Interviewer: Which surface of the CRISPR-associated endoribonuclease Cas6 does this nanobody cover?

The target: MRFSVTYDVTGPAELPIDYRAGFVSLIKTALDKARSATSQSIDTAPLSFAIRFDRRPIIKDKKIIIGSNVRLYVSSASLMLGTLLYNSLLSIKEFPIYDTQIANPLVSHIKEEQLKRDCVIFATLSPIVIRHYQKRDQHVLPNEEGFTESFQNALSEEWALHNGDRLEDYGRISFEILKFKKVVMTHYGGLVLGFTGVLRMDAAPHVLKFFYQAGIGYRRSNGFGFVEVDVQ

The starting nanobody: EVQLAESGGGLVEPGGSLRLSCAASGRITVNRDMGWGRQAPGKQRELVATIDFFGFTSYVDSVKGRFTISRDNAKNTVYLQMNSLKPEDTAVYYCNAFERIDAFYYTDSWGQGTQVTVSS

Predicted structure:
Amino acid sequence: MRFSVTYDVTGPAELPIDYRAGFVSLIKTALDKARSATSQSIDTAPLSFAIRFDRRPIIKDKKIIIGSNVRLYVSSASLMLGTLLYNSLLSIKEFPIYDTQIANPLVSHIKEEQLKRDCVIFATLSPIVIRHYQKRDQHVLPNEEGFTESFQNALSEEWALHNGDRLEDYGRISFEILKFKKVVMTHYGGLVLGFTGVLRMDAAPHVLKFFYQAGIGYRRSNGFGFVEVDVQ
Amino acid sequence: EVQLAESGGGLVEPGGSLRLSCAASGRITVNRDMGWGRQAPGKQRELVATIDFFGFTSYVDSVKGRFTISRDNAKNTVYLQMNSLKPEDTAVYYCNAFERIDAFYYTDSWGQGTQVTVSS
């Protein structure tokens, strides 16, 4: 299930460069409101999100100057959690994001692409974050040693977390990073390395559908790993 | 680098209509907004209409209700339908591709432009 929420900015039109932490608080608040209908841990929810500002944001004094609107994109591999989150976000009529405020949610469903083939090209809406498979305190980029192993490990861990079995039992999975750009981000006062770009994935259609809906990589519930179909 | 080719400009009387087209190289992607800007003589170029991958549009107030931006993803083509044209709309119209990398970083590409002249 995929949807967007468009908010009005009703406070000062600026955010810190560490802005994702504020939207994590919004998502957590919405999930807490939804929790009465499910026994699953919200911290393990198969979801990702991305944040879009008005065109041409301006960076000044470690802040981003934003426009009058902010759009939140949400994707969930669980229809139940997606529906509950949809309703909870709609019910939150205003919310503080640092020193600004967002209000007047306009929620819209996003049409999901049907993944009928065993090959897809994804484009990132939010950066993908991958931990090194051995040096687990380090992030790894597509042009670095151990990336292929680290990316495979990330897919296997995500699949097992949400599906309870082994990804490898569903056939061969391969991928290629077609292009990428390094992104250095501040998140909760620390540095996070990730990448944006375009990647090809080859797997069974239902496997591709899971990663399309849940997102790819680490920290997906923190606003990372949201992907869209570029080419099928 | 995106290649952008505009067409459809011309001379029209006040109250008339024109439809501009823009063919883009490569696909319209989730990180690429398309748009139209215009530059009147002696003025700075202004962005007048935008459309994103999901079909969300925006307009400057001076063209709201008169101009409509649309796209055909199969043809990698973006359109600007301009109705109720005024002499103030006389400008060179440029196709725009706005590529997002992250919240802080972007690139712009602009076409060569097509002249629109509204005169009585």
């Amino acid at each position: 299930m995929r949807f967007s929420v468009t908010y009005d900015v009703t406070g000062p039109a600026e955010l810190p460069i560490d802005y994702r932490a504020g939207f994590v608080s919004l998502i957590k608040t919405a999930l807490d409101k939804a929790r009465s209908a499910t026994s699953q841990s919200i911290d393990t929810a198969p979801l990702s999100f991305a944040i879009r500002f008005d065109r041409r944001p301006i960076i000044k004094d470690k802040k981003i100057i934003i426009g009058s609107n902010v759009r939140l994109y949400v994707s969930s591999a669980s229809l139940m959690l997606g529906t509950l989150l949809y309703n909870s976000l709609l019910s939150i009529k205003e919310f503080p994001i640092y020193d600004t405020q967002i209000a007047n949610p306009l929620v819209s469903h996003i049409k999901e692409e049907q993944l009928k083939r065993d090959c897809v090209i994804f484009a990132t809406l939010s950066p993908i974050v991958i931990r090194h498979y051995q040096k687990r305190d380090q992030h790894v980029l597509p042009n670095e040693e151990g990336f292929t192993e680290s990316f495979q490990n990330a897919l296997s861990e995500e699949w097992a977390l949400h599906n309870g079995d082994r990804l490898e039992d569903y056939g061969r999975i391969s991928f290629e990073i077609l292009k990428f750009k390094k992104v250095v981000m501040t998140h909760y006062g620390g540095l996070v390395l990730g990448f944006t770009g375009v990647l090809r994935m080859d797997a069974a259609p239902h496997v591709l559908k899971f990663f399309y809906q849940a997102g790819i990589g680490y920290r997906r519930s923190n606003g990372f790993g949201f992907v869209e179909v570029d080419v099928q | 680098e995106v290649q952008l080719a505009e067409s459809g400009g011309g001379l029209v009387e006040p109250g008339g209509s024109l439809r501009l087209s823009c063919a883009a190289s490569g696909r319209i992607t989730v990180n690429r907004d398309m748009g139209w800007g215009r530059q009147a003589p002696g003025k700075q170029r202004e962005l007048v209409a935008t459309i994103d991958f999901f079909g969300f549009t925006s307009y400057v107030d001076s063209v709201k209700g008169r101009f409509t931006i649309s796209r055909d993803n199969a043809k990698n083509t973006v359109y600007l339908q301009m109705n109720s044209l005024k002499p103030e709309d006389t400008a060179v119209y440029y196709c725009n591709a706005f590529e997002r990398i992250d919240a802080f970083y972007y690139t712009d590409s602009w076409g060569q432009g097509t002249q629109v002249t509204v005169s009585s």

Designer: Mostly strands and loops, where charged side chains lie among hydrophobic ones. None of these binders has been made or tested; structures and binding effects alike are predictions. Numbering is sequential along each chain, with no antibody scheme.

Interviewer: What do the binder edits F54->Y, F104->V and Y105->D do?

Designer: F54, in CDR2, rests on target Y73, I110 and L125. In CDR3, F104 meets target I17, Y19, I59 and I64, while Y105 has no lasting partner. The mutant ranks higher and becomes the current lead. Y54 keeps its packing and hydrogen-bonds to target E228; V104 trades target I17 for F53 and P57. The added hydroxyl plausibly helps, though no edit is isolated.

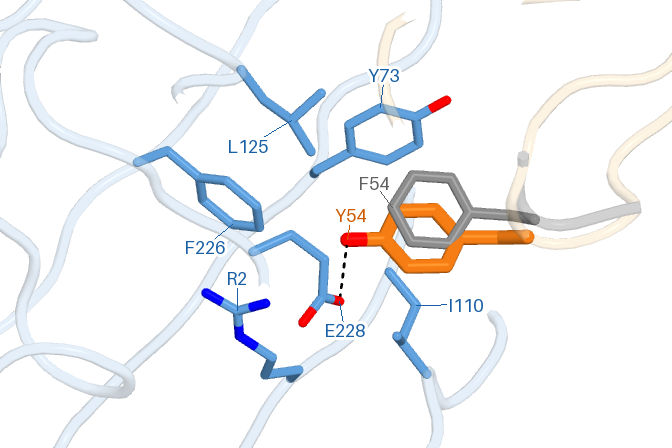
F54->Y near target Y73, I110, L125 and E228, with the old side chain gray, the new orange and target residues blue. Throughout, dashed lines are the polar contacts of just the one model drawn; only those that persist from model to model count as bonds in the text.

Interviewer: And F56->S with I101->T?

Designer: F56, in CDR2, covers target S4, R71, Y73, S108 and I110; I101, in CDR3, touches target K181 and T196. This is a poorer predicted binder than the current lead. T101 preserves its contacts, but S56 offers only a hydrogen bond to target R71, so the missing ring is the likelier cause.

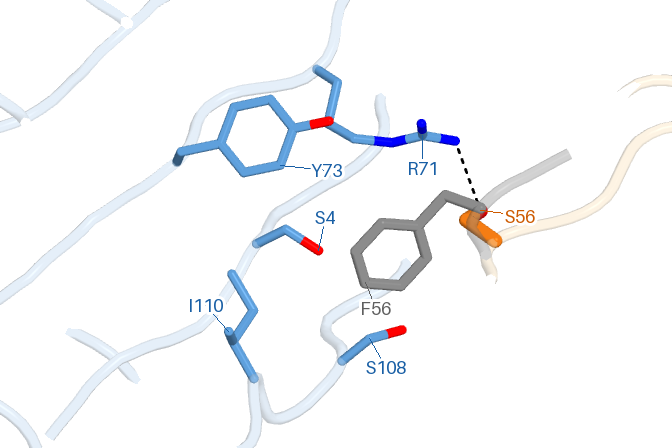
F56->S beside target R71, Y73 and I110.

Interviewer: What about R27->V, F56->Y and Y106->K?

Designer: R27, in CDR1, forms a salt bridge with target D230, F56 covers the same patch, and Y106 lies against target R56 and P57. The mutant is inferior by the score. The binder shifts, V27 lacks a stable partner, Y56 retains only target R71, and K106 contacts target R56. Losing a salt bridge and bringing like charges together may both cost something.

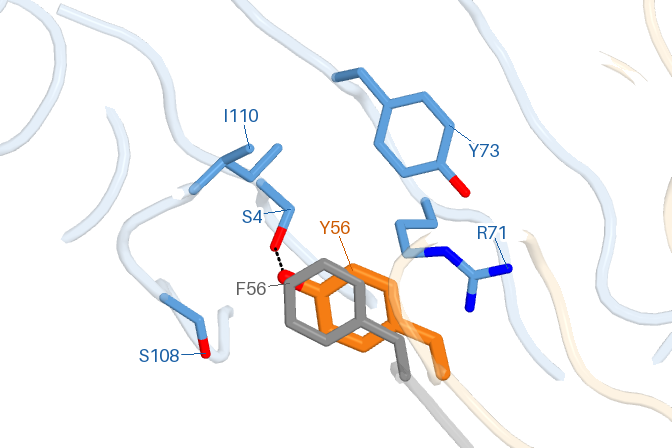
F56->Y near target S4, R71 and Y73.

Interviewer: How do N31->T, R100->Y and Y106->V fare?

Designer: N31 hydrogen-bonds to target R52 and the T124 backbone, R100 sits against that same positive R52, and Y106 touches target R56 and P57. Together the edits are predicted to be neutral and are not kept. T31 loses both bonds, Y100 keeps its contacts without the repulsion, and V106 bonds to target R56 through its backbone. Gains and losses may cancel.

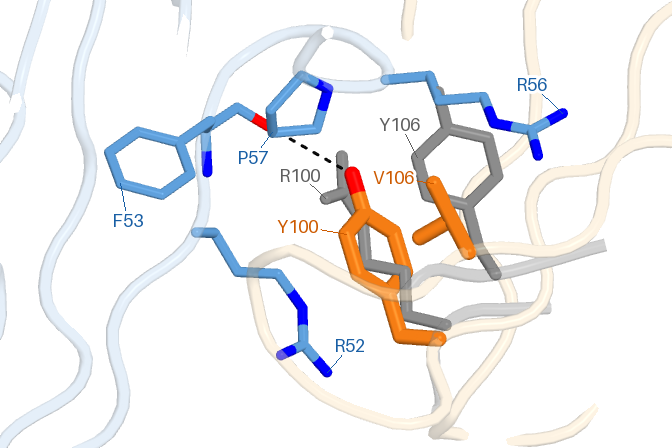
R100->Y and Y106->V with target R52, F53, R56 and P57.

Interviewer: Suppose N31->T comes with Y54->S and V104->F?

Designer: N31 makes those two bonds, Y54 spans target Y73, I110, L125 and E228, and V104 occupies the hydrophobic patch around target P57 and I59. This combination ranks lower. In a shifted pose, T31 touches target A123 and L125, S54 reaches only target I110, and F104 meets target I17, I59 and I64. Serine probably cannot replace the tyrosine's broad contact, although the blame may be shared.

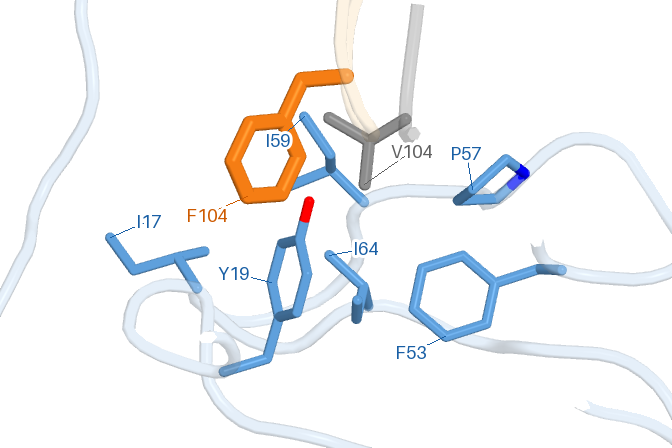
V104->F among target I17, P57, I59 and I64.

Interviewer: What happens with F53->I and T57->A in CDR2?

Designer: Binder F53 leans on target V231, and T57 grazes target R71. The ranking hardly moves, so the current lead stays. I53 meets target E228, while A57 remains peripheral. Neither original side chain seems essential.

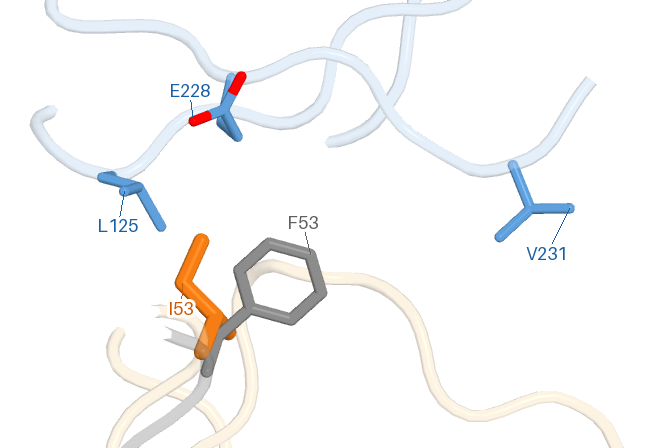
F53->I near target L125, E228 and V231.

Interviewer: And I101->N alone?

Designer: I101 lies against target K181, its backbone bonded to target T196. The edit is predicted to be neutral and is left behind. N101 only brushes the target, but binder D105 gains a salt bridge to target K181, which may compensate.

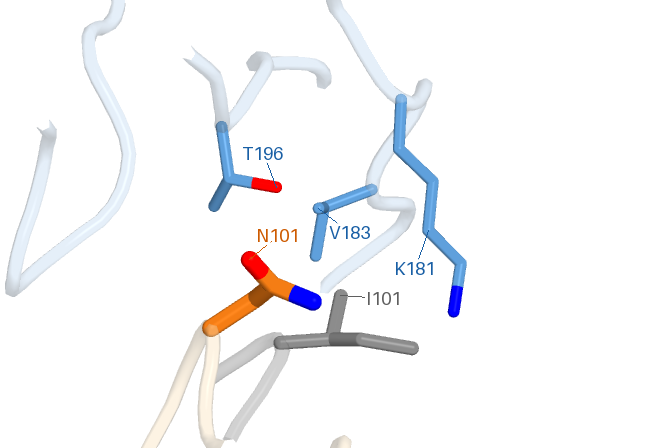
I101->N beside target K181, V183 and T196.

Interviewer: Where do V30->L, D52->I and D108->Q land?

Designer: V30 touches target L125 and E228. D52 pairs with target R71 and hydrogen-bonds to Y73, while D108 pairs with target R56. The mutant is a far poorer predicted binder. L30 meets target A123, E228 and D230. I52 and Q108 still contact their arginines, but both salt bridges are gone, a likely penalty on this basic surface.

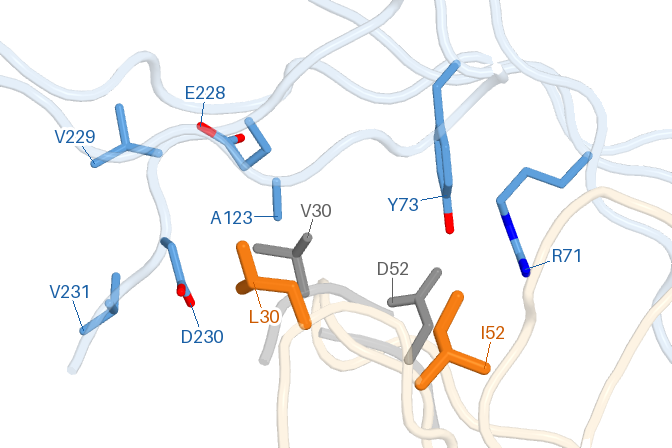
V30->L and D52->I with target R71, Y73, E228 and D230.

Interviewer: What about V30->R with T107->I?

Designer: V30, in CDR1, sits by target L125 and E228; T107, in CDR3, has no consistent contact. The pair is superior by the score, and this mutant becomes the current lead. The binder repositions, with R30 forming a salt bridge to target E113 and hydrogen bonds to V229 and D230. I107 settles against target K181. Arginine seems suited to its acidic neighbours, though either edit could contribute.

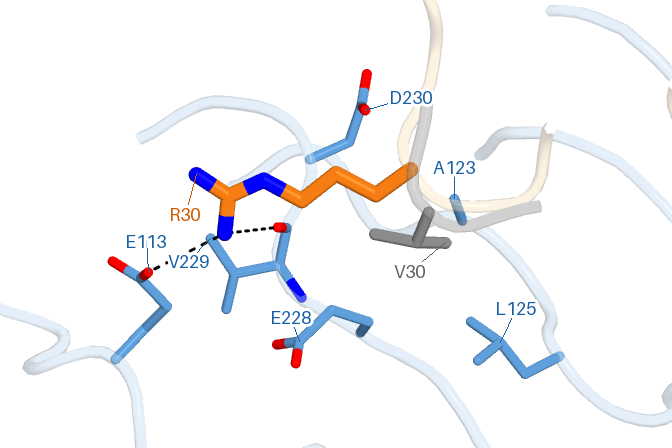
V30->R among target E113, E228, V229 and D230.

Interviewer: How do F56->Y and R100->H compare with that?

Designer: F56 now lies across target R52, F53, D54, N69 and R71, and R100 still adjoins target R52. The mutant ranks lower. H100 keeps that contact, but Y56 again holds only target R71. Perhaps the extra hydroxyl prevents the ring from seating, though tyrosine has come with other edits both times.

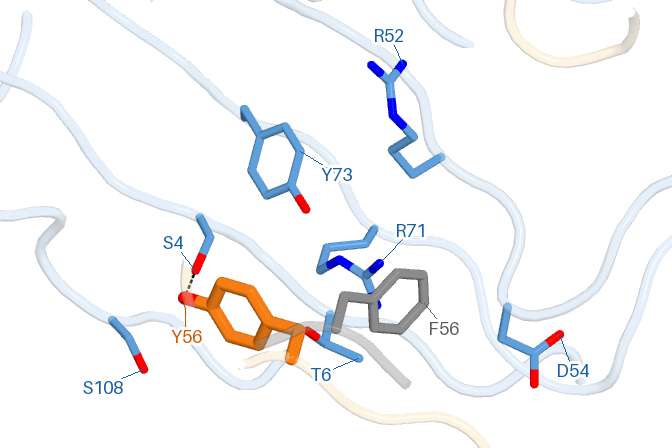
F56->Y near target R52, D54 and R71.

Interviewer: What does S58->G do?

Designer: S58, in CDR2, touches target D54 and hydrogen-bonds to its backbone. The edit is predicted to be beneficial and joins the current lead. G58 scarcely reaches that residue, so the contacts do not explain the gain. Glycine's backbone freedom is one possibility.

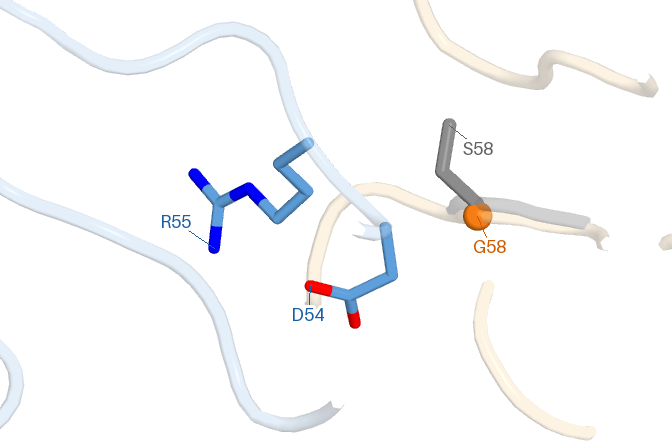
S58->G beside target D54 and R55.

Interviewer: And V104->Y with D108->A?

Designer: V104 rests on target P57 and I59, and D108 pairs with target R56. This mutant ranks far lower. Y104 touches target I59 and I64, while A108 has no lasting partner. The lost charge pair is a likely cause, and the bulky ring may add to it.

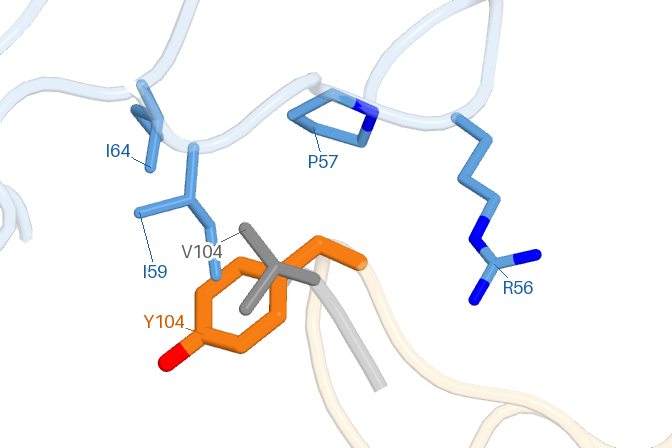
V104->Y near target P57, I59 and I64.

Interviewer: What about F56->Q by itself?

Designer: F56 spans target R52 through D54 and N69 through R71. The edit is predicted to be strongly deleterious. Q56 touches target R71 and hydrogen-bonds to S4, and binder R27 loses contacts with target D230 and V231. This isolates position 56, suggesting that a flexible polar chain cannot replace the ring's flat packing surface.

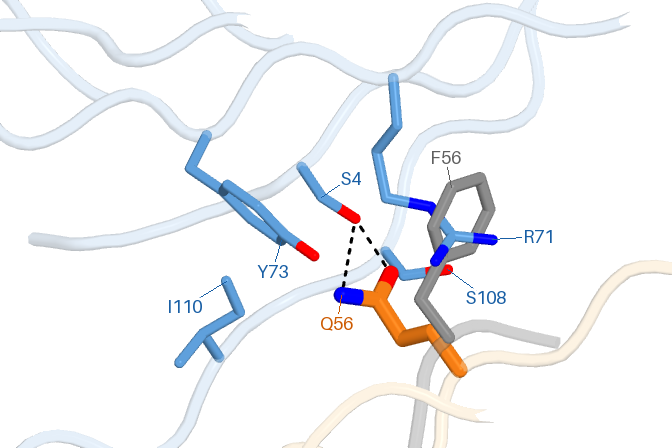
F56->Q near target S4 and R71, with the old binder laid onto the new pose.

Interviewer: How do Y59->L and D108->E fare?

Designer: Y59 skims target D54 and R55, while D108 holds target R56. The result is inferior by the score. L59 stays marginal, E108 pairs with target K179 instead, and binder L47 and F98 lose target R56. Side-chain length may matter here as well as charge.

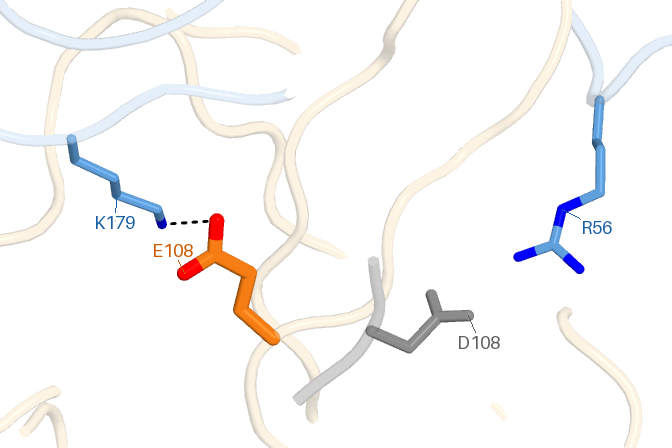
D108->E with target R56 and K179.

Interviewer: And N31->D, F98->L and V104->S?

Designer: N31 touches target A123, F98 target R56, and V104 target P57 and I59. Together they give a poorer predicted binder. D31 keeps its contact, L98 hardly reaches the arginine, and S104 retains only target I59. Thinner packing by CDR3 may be responsible.

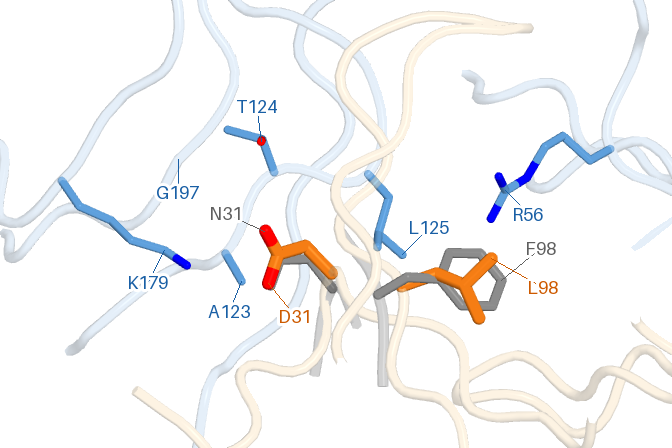
N31->D and F98->L near target R56, A123 and K179.

Interviewer: What does D108->Y do alone?

Designer: It replaces the aspartate paired with target R56, and is predicted to be deleterious. Y108 hydrogen-bonds to that arginine, but binder L47 and F98 lose hold of it. A neutral hydrogen bond apparently cannot stand in for the compact salt bridge.

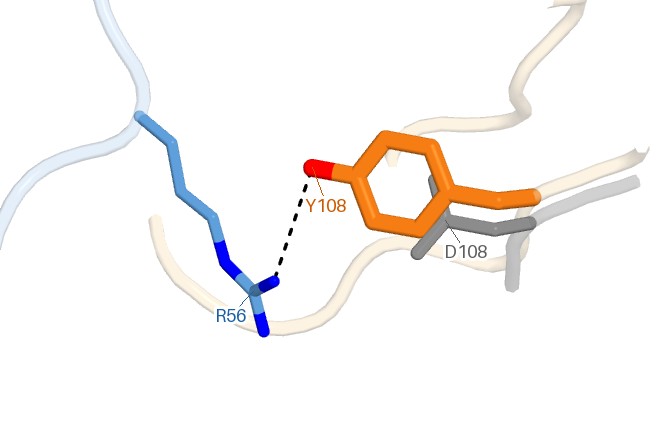
D108->Y beside target R56.

Interviewer: Which design is best overall?

Designer: The one carrying V30->R, F54->Y, S58->G, F104->V, Y105->D and T107->I. It ranks far higher than the start, with a confidently predicted interface.

Its sequence: EVQLAESGGGLVEPGGSLRLSCAASGRITRNRDMGWGRQAPGKQRELVATIDFYGFTGYVDSVKGRFTISRDNAKNTVYLQMNSLKPEDTAVYYCNAFERIDAVDYIDSWGQGTQVTVSS

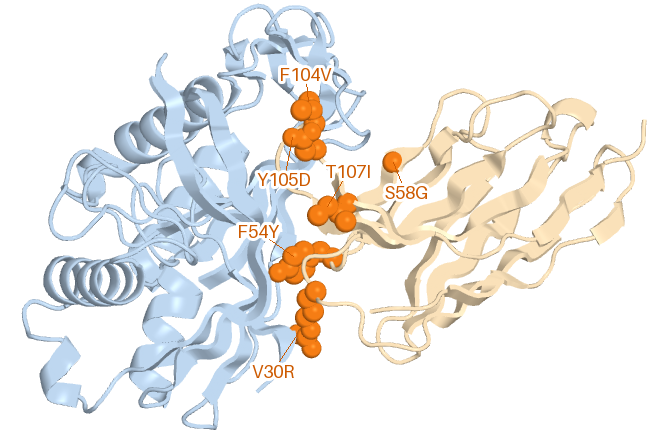
The final complex, with the target pale blue, the binder pale orange and side chains that differ from the start as orange spheres.

Interviewer: So what does this target want from a binder?

Designer: The predictions most clearly favor phenylalanine at binder position 56, spread between target R52 and R71, and aspartate at 108, holding target R56 alongside binder L47, F98 and Y106. They also favor glycine at 58, for reasons that remain unclear.

Evidence from combined edits points to binder R27 and R30 facing the acidic patch of target D230 and E113, tyrosine at 54 to pack while bonding to target E228, a compact valine at 104 against target P57 and I59, and isoleucine at 107 against target K181. Binder positions 53, 57 and 101 appear more tolerant.

The predictions argue against polar replacements at 56, and against removing the charge or lengthening the side chain at 108. Less certainly, they disfavor isoleucine at 52, serine at 54, and either an aromatic ring or serine at 104.